# Substitutions in a minibinder against a VRR-NUC domain-containing protein

The binder covers a largely hydrophobic patch of strands on its target, a VRR-NUC domain-containing protein, along with neighbouring helices and arginine-bearing loops. It is a three-helix design of 66 residues. All structures and binding outcomes here are computed, not measured.

Target: MRESVIEKKVTEYAKEQGWLSYKWSSPNSRGVPDRLYFKRCLVVVVEFKATNKKPSKLQKEIHKKLNEQGFLVHVIDSIETGKQLFTR

Starting binder: ELTREEKLRQMLKMARENPKAAKEEIREELKEMGLSPEEVEANVDKVYEGNIRMMEEMLLQILASG

Predicted structure:
């Protein structure tokens, strides 16, 4: 399944569950995760991939730096696992 | 109904004004992710600060685009 389809379906579900969602776009930021989700005091950071695809080396390095700064990055390559992330 | 931007500002305000409640919510999220009690406590403060910073960054991004 294509990344864009997974992202769309998961984001639609997250909004139904009360999450605010924004595409992450920051000047001069390459390899940043695709979307941010906000509910109450929680921030969820997601990198979407096509089915069975893994983050690139650059993306993995960026995710590591983000984790060190307290941002919990999730890699999602299926609609089911993505929906489970927002079932709260 | 509040706009998305107004909701995000309210979330940030609530998190800053109620850090103990915000951290308790983060502890529950970390437990759901499978972290041990020791791992939860080792990370909760860092994640709280990260969540604050991310909400601030998103609000700046909205202002820059609008």
């Amino acid at each position: 399944m294509r990344e864009s389809v997974i992202e769309k379906k998961v984001t639609e579900y997250a909004k139904e569950q009360g999450w605010l969602s924004y595409k992450w776009s920051s000047p001069n930021s390459r390899g940043v995760p695709d979307r941010l989700y906000f509910k109450r005091c929680l921030v969820v950071v997601v990198e979407f991939k096509a089915t069975n695809k893994k983050p690139s080396k650059l993306q993995k390095e960026i995710h590591k730096k983000l984790n060190e700064q307290g941002f919990l990055v999730h890699v999602i390559d299926s609609i089911e696992t993505g929906k489970q992330l927002f079932t709260r | 109904e509040l706009t998305r931007e107004e909701k995000l500002r309210q979330m940030l305000k609530m998190a800053r004004e109620n850090p103990k409640a915000a951290k308790e919510e983060i502890r529950e999220e970390l437990k759901e992710m499978g972290l041990s009690p020791e791992e939860v406590e080792a990370n909760v403060d860092k994640v709280y600060e990260g969540n604050i910073r991310m909400m601030e960054e998103m609000l700046l991004q909205i202002l820059a685009s609008g």

Each variant is built on and compared with the reference, the best design so far, which changes only where stated. Substituted residues belong to the binder, and their contact partners to the target.

## Proline in place of Arg4, threonine of Val47, histidine of Asn51, glutamate of Met58

Problem: Arg4 touches Leu20 and Tyr22, Val47 meets Leu72, Asn51 hydrogen-bonds to Cys41's backbone, and Met58 covers Tyr22 and Phe38. Predict how these substitutions shift affinity.

Solution: Downward; predicted affinity drops sharply. No reliable binding geometry emerges, so no single substitution can be blamed.

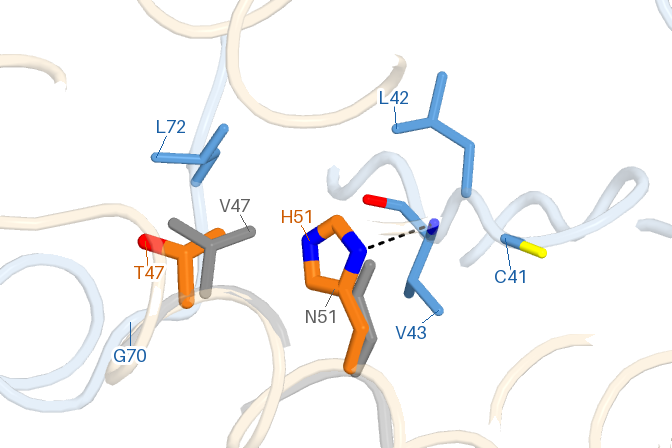
His51 and Thr47 (orange, old side chains gray) with target Cys41, Val43 and Leu72 (blue). Each close-up shows one of several predicted models, with close polar atoms joined by dashes; only those that persist from model to model count as bonds in the text.

## Serine in place of Gln61

Problem: Gln61 hydrogen-bonds to Lys23's backbone and touches Ser25. Is serine expected to increase affinity?

Solution: No; little change is expected. Ser61 only grazes Ser25, suggesting the lost bond is dispensable.

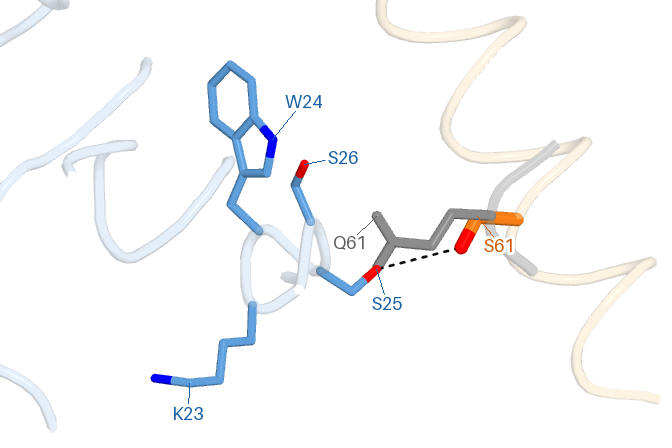
Serine in place of Gln61, with target Lys23 and Ser25.

## Phenylalanine in place of Met54

Problem: Met54 nestles among Trp24, Leu36, Phe38, Val43 and Phe71. Say phenylalanine replaces it: gain, loss or no real change?

Solution: A large predicted loss, with no dependable placement of the binder. A rigid ring probably cannot fit where flexible methionine does.

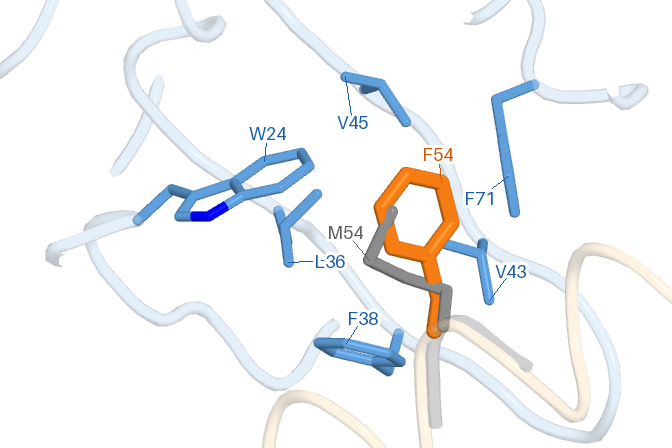
Phenylalanine in place of Met54, with target Trp24, Phe38 and Phe71.

## Glycine in place of Met11

Problem: Met11, in the first helix, contacts Leu20, Phe38, Lys39 and Arg40. Is glycine favourable for binding?

Solution: Yes, predicted to be highly favourable; this becomes the reference. Gly11 merely brushes Arg40 and Cys41, while binder Leu8 reaches Leu20 and binder Met14 reaches Arg40. Removing bulk may let the helix settle better, despite some lost contacts with target Tyr22.

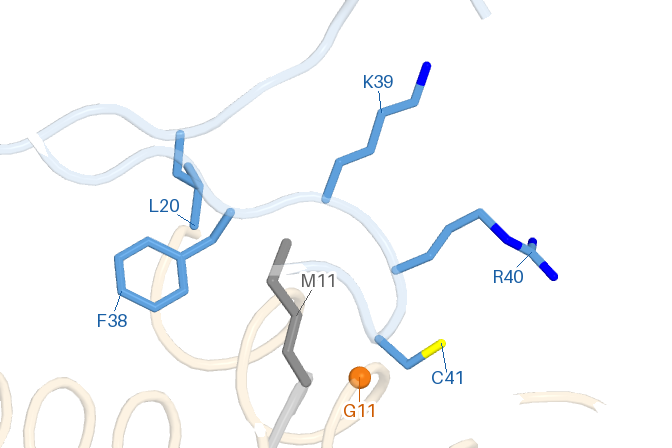
Glycine in place of Met11, with target Phe38, Arg40 and Cys41.

## Proline in place of Arg4, methionine of Gly11, phenylalanine of Met14, arginine of Tyr48

Problem: Arg4 touches Leu20 and Tyr22, Gly11 and Met14 face Arg40 and Cys41, and Tyr48 has no lasting partner. Which direction does binding move?

Solution: Downward, by prediction. Pro4 hardly reaches its partners, Met11 rests against Phe38, Lys39 and Arg40, Phe14 keeps only Cys41, and Arg48 stays unengaged. Restored bulk at position 11 may contribute.

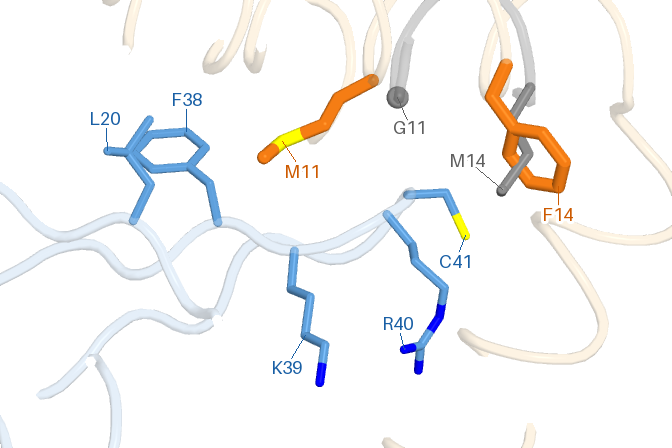
Substituted Met11 and Phe14, with target Phe38, Arg40 and Cys41.

## Tyrosine in place of Glu29

Problem: Glu29, in the second helix, now only skims Leu42, Val43, Val44 and His74. What happens to binding with tyrosine?

Solution: Predicted binding increases, and this becomes the reference. Tyr29 lies against Leu42, Val44 and Arg88 and hydrogen-bonds to Leu85's backbone. Its ring probably suits this greasy patch better than a carboxylate.

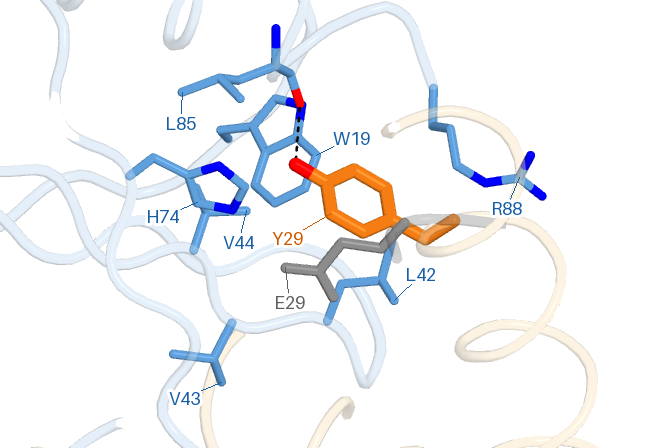
Tyrosine in place of Glu29, with target Leu42, Val44, Leu85 and Arg88.

## Isoleucine in place of Leu8, aspartate of Glu25 and Glu28, phenylalanine of Tyr29

Problem: Leu8 touches Phe38, Glu25 and Glu28 form salt bridges with Arg40 and Arg88 respectively, and Tyr29 bonds to Leu85. Predict the shift in affinity.

Solution: Downward; modelled affinity falls steeply. Ile8 shifts to Leu20, both bridges vanish, and Phe29 meets Val44 and His74 without the hydrogen bond. Shorter acids and the missing hydroxyl may both matter.

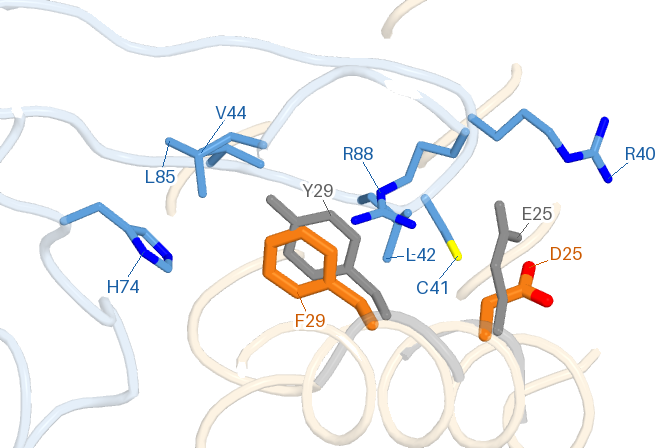
Substituted Phe29 and Asp25, with target Arg40, Val44 and His74.

## Valine in place of Leu8, glutamate of Gly11, tryptophan of Ala22, serine of Val47

Problem: Leu8 meets Phe38, Gly11 and Ala22 lie by Cys41, and Val47 covers Gly70 and Leu72. Are these substitutions expected to increase affinity?

Solution: No; a large decrease is expected. The complex is too uncertain to read, though crowding near target Cys41 is plausible.

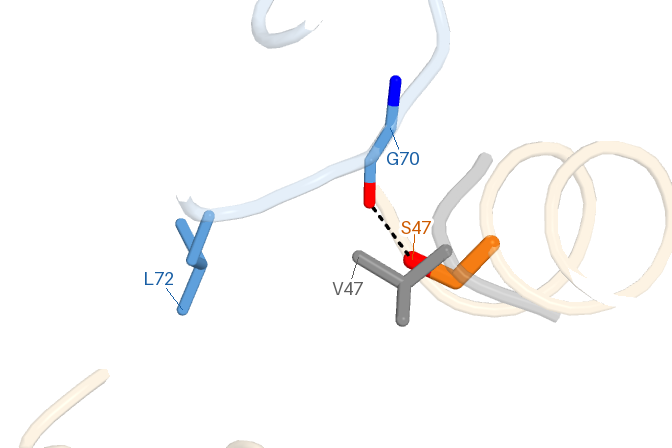
Serine in place of Val47, with target Gly70 and Leu72.

## Aspartate in place of Arg4 and Glu32, methionine of Glu25, tyrosine of Glu28

Problem: Arg4 sits near the like-charged Lys15, Glu25 pairs with Arg40, and Glu28 and Glu32 pair with Arg88. Gain, loss or no real change?

Solution: No real change is predicted. The salt bridges disappear, but Met25 still touches Arg40, and Asp4 hydrogen-bonds to Tyr22. Either gains offset losses or those bridges matter little.

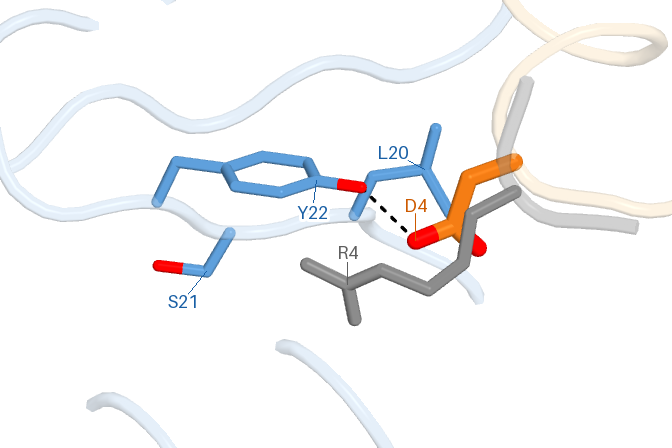
Aspartate in place of Arg4, with target Leu20 and Tyr22.

## Lysine in place of Arg4 and Glu25, phenylalanine of Leu30, aspartate of Glu32

Problem: Arg4 bonds to Ser21's backbone, Glu25 pairs with Arg40, Leu30 grazes Leu72, and Glu32 pairs with Arg88. Could this combination favour binding?

Solution: No, it is predicted to be unfavourable. Phe30 leans on Leu72, but Lys4 lacks the backbone bond and both arginines lose these salt bridges. Lys25, touching only Cys41, may be repelled by Arg40.

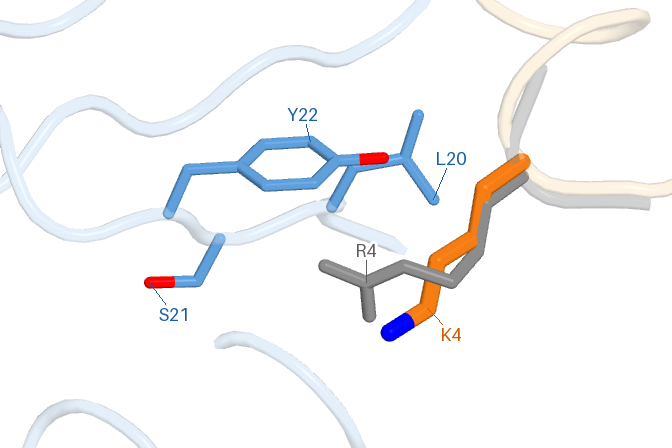
Lysine in place of Arg4, with target Leu20, Ser21 and Tyr22.

## Isoleucine in place of Met14, serine of Arg53 and Gln61, valine of Met58

Problem: Met14 touches Arg40, and Met58 covers Tyr22 and Phe38. Arg53 skims Gln69 and Phe71, as Gln61 does Ser25. Which direction does binding move?

Solution: Upward, by prediction, making this the reference. Ile14 contacts Arg40 and Cys41, Ser53 is unengaged, Val58 keeps both aromatic partners, and Ser61 hydrogen-bonds to Tyr22. Compact side chains may fit better, though none earns individual credit; Ser61 alone is neutral in the starting design.

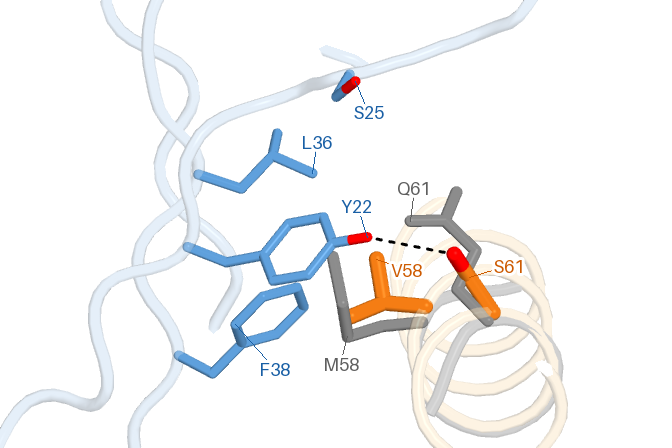
Substituted Val58 and Ser61, with target Tyr22 and Phe38.

## Histidine in place of Leu35

Problem: Leu35, in a loop, lightly brushes Leu72. What happens to binding with histidine?

Solution: Predicted binding stays put. His35 makes the same faint contact, suggesting a peripheral position.

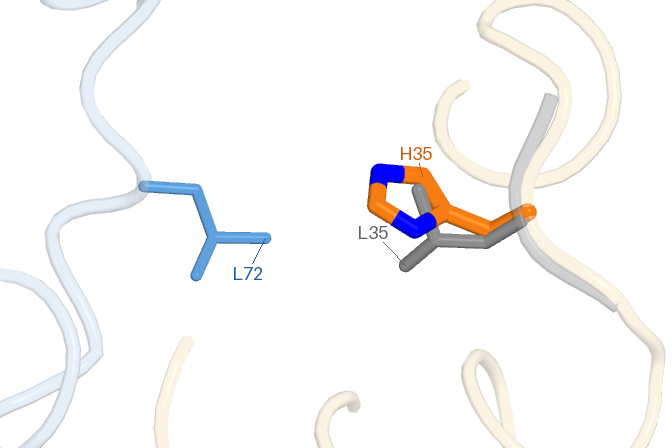
Histidine in place of Leu35, with target Leu72.

## Isoleucine in place of Tyr29, glutamine of Glu32, serine of Val47, aspartate of Asn51

Problem: Tyr29 and Asn51 bond to the backbones of Leu85 and Cys41 respectively, Glu32 pairs with Arg88, and Val47 covers Gly70 and Leu72. Predict how affinity shifts.

Solution: Downward; computed affinity drops greatly, leaving no trustworthy arrangement. Disturbing backbone bonds and hydrophobic cover together may be responsible.

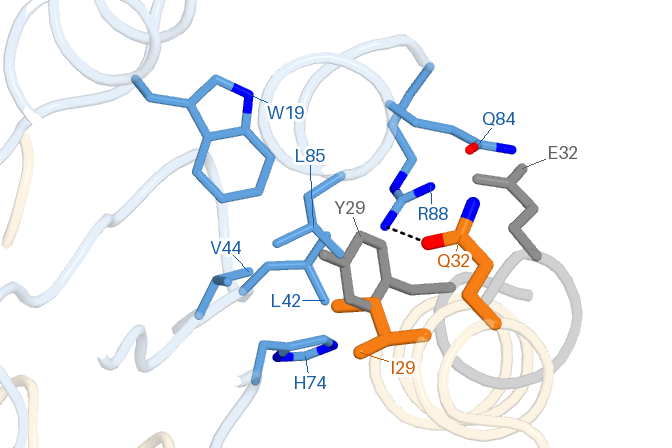
Substituted Ile29 and Gln32, with target Leu42, Leu85 and Arg88.

## Histidine in place of Asn51

Problem: Asn51, in the third helix, bonds to Cys41's backbone and touches Val43. Is histidine expected to increase affinity?

Solution: No; a decrease is expected. His51 bonds to both residues' backbones, yet binder Tyr29 trades its Leu85 bond for His74, and binder Glu28 loses Arg88. The larger ring may displace the second helix.

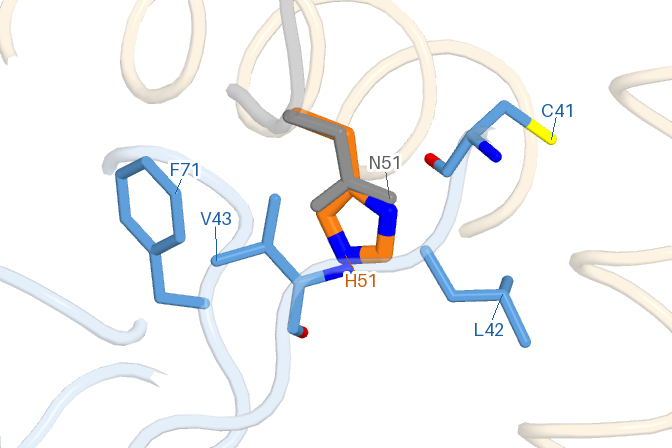
Histidine in place of Asn51, with target Cys41 and Val43.

## Phenylalanine in place of Ile14

Problem: Ile14 rests against Arg40 and Cys41. Say phenylalanine replaces it: gain, loss or no real change?

Solution: A predicted loss. Phe14 keeps both partners, and although binder Val47 loses Leu72, the contacts offer no clear explanation.

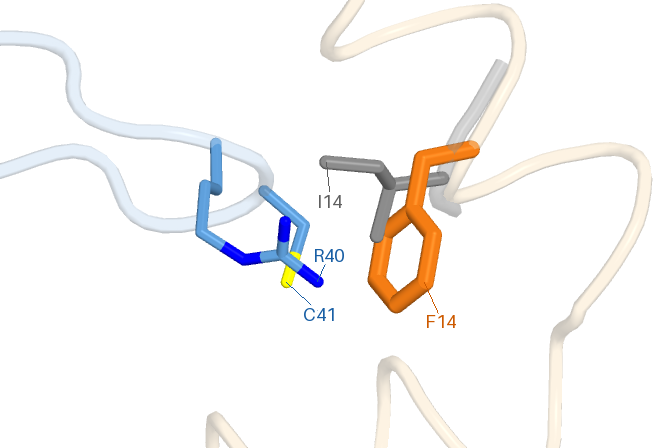
Phenylalanine in place of Ile14, with target Arg40 and Cys41.

## Alanine in place of Gly50

Problem: Gly50, in the third helix, scarcely reaches Gln69 and Phe71. Is alanine favourable for binding?

Solution: It is predicted to be neutral. Ala50 meets Gly70 and Phe71 while binder Glu28 loses its Arg88 bridge, so the added methyl apparently brings no net benefit.

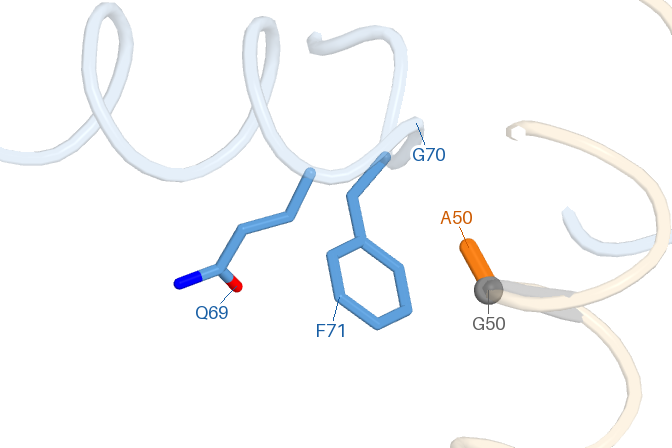
Alanine in place of Gly50, with target Gly70 and Phe71.

## What this target wants from a binder

The best design carries Gly11, Ile14, Tyr29, Ser53, Val58 and Ser61, and is predicted to bind far better than the start.

Final binder: ELTREEKLRQGLKIARENPKAAKEEIREYLKEMGLSPEEVEANVDKVYEGNISMMEEVLLSILASG

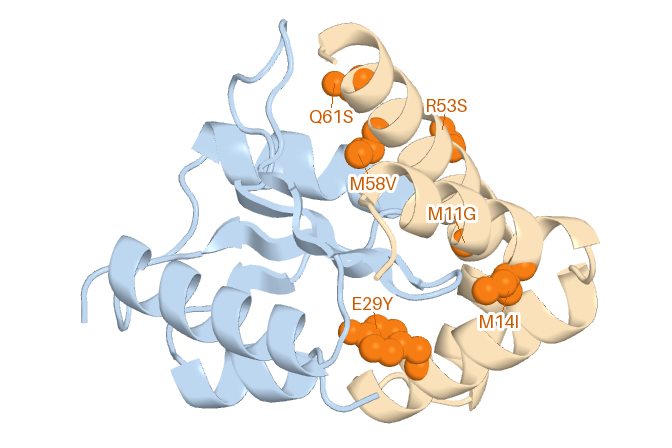
The final complex, with the target pale blue, the binder pale orange and substituted side chains as orange spheres.

The predictions favour flexible methionine at binder position 54, within the target's hydrophobic cluster, and nonpolar cover of target Tyr22 and Phe38 from position 58. Beside the target's Arg40–Cys41 loop, they prefer little bulk: glycine over methionine at 11, isoleucine over phenylalanine at 14, and hydrogen-bonding asparagine over histidine at 51. At 29 they favour tyrosine, which combines hydrophobic contact with a bond to the target's backbone.

Binder positions 35, 50 and 61 tolerate the substitutions tried, and the salt bridges can be traded away in at least one combination. The predictions argue against phenylalanine at 54 and, less certainly because these come only in groups, against polar residues at 47 and lysine or aspartate at 25. Extra contacts alone do not guarantee stronger predicted binding.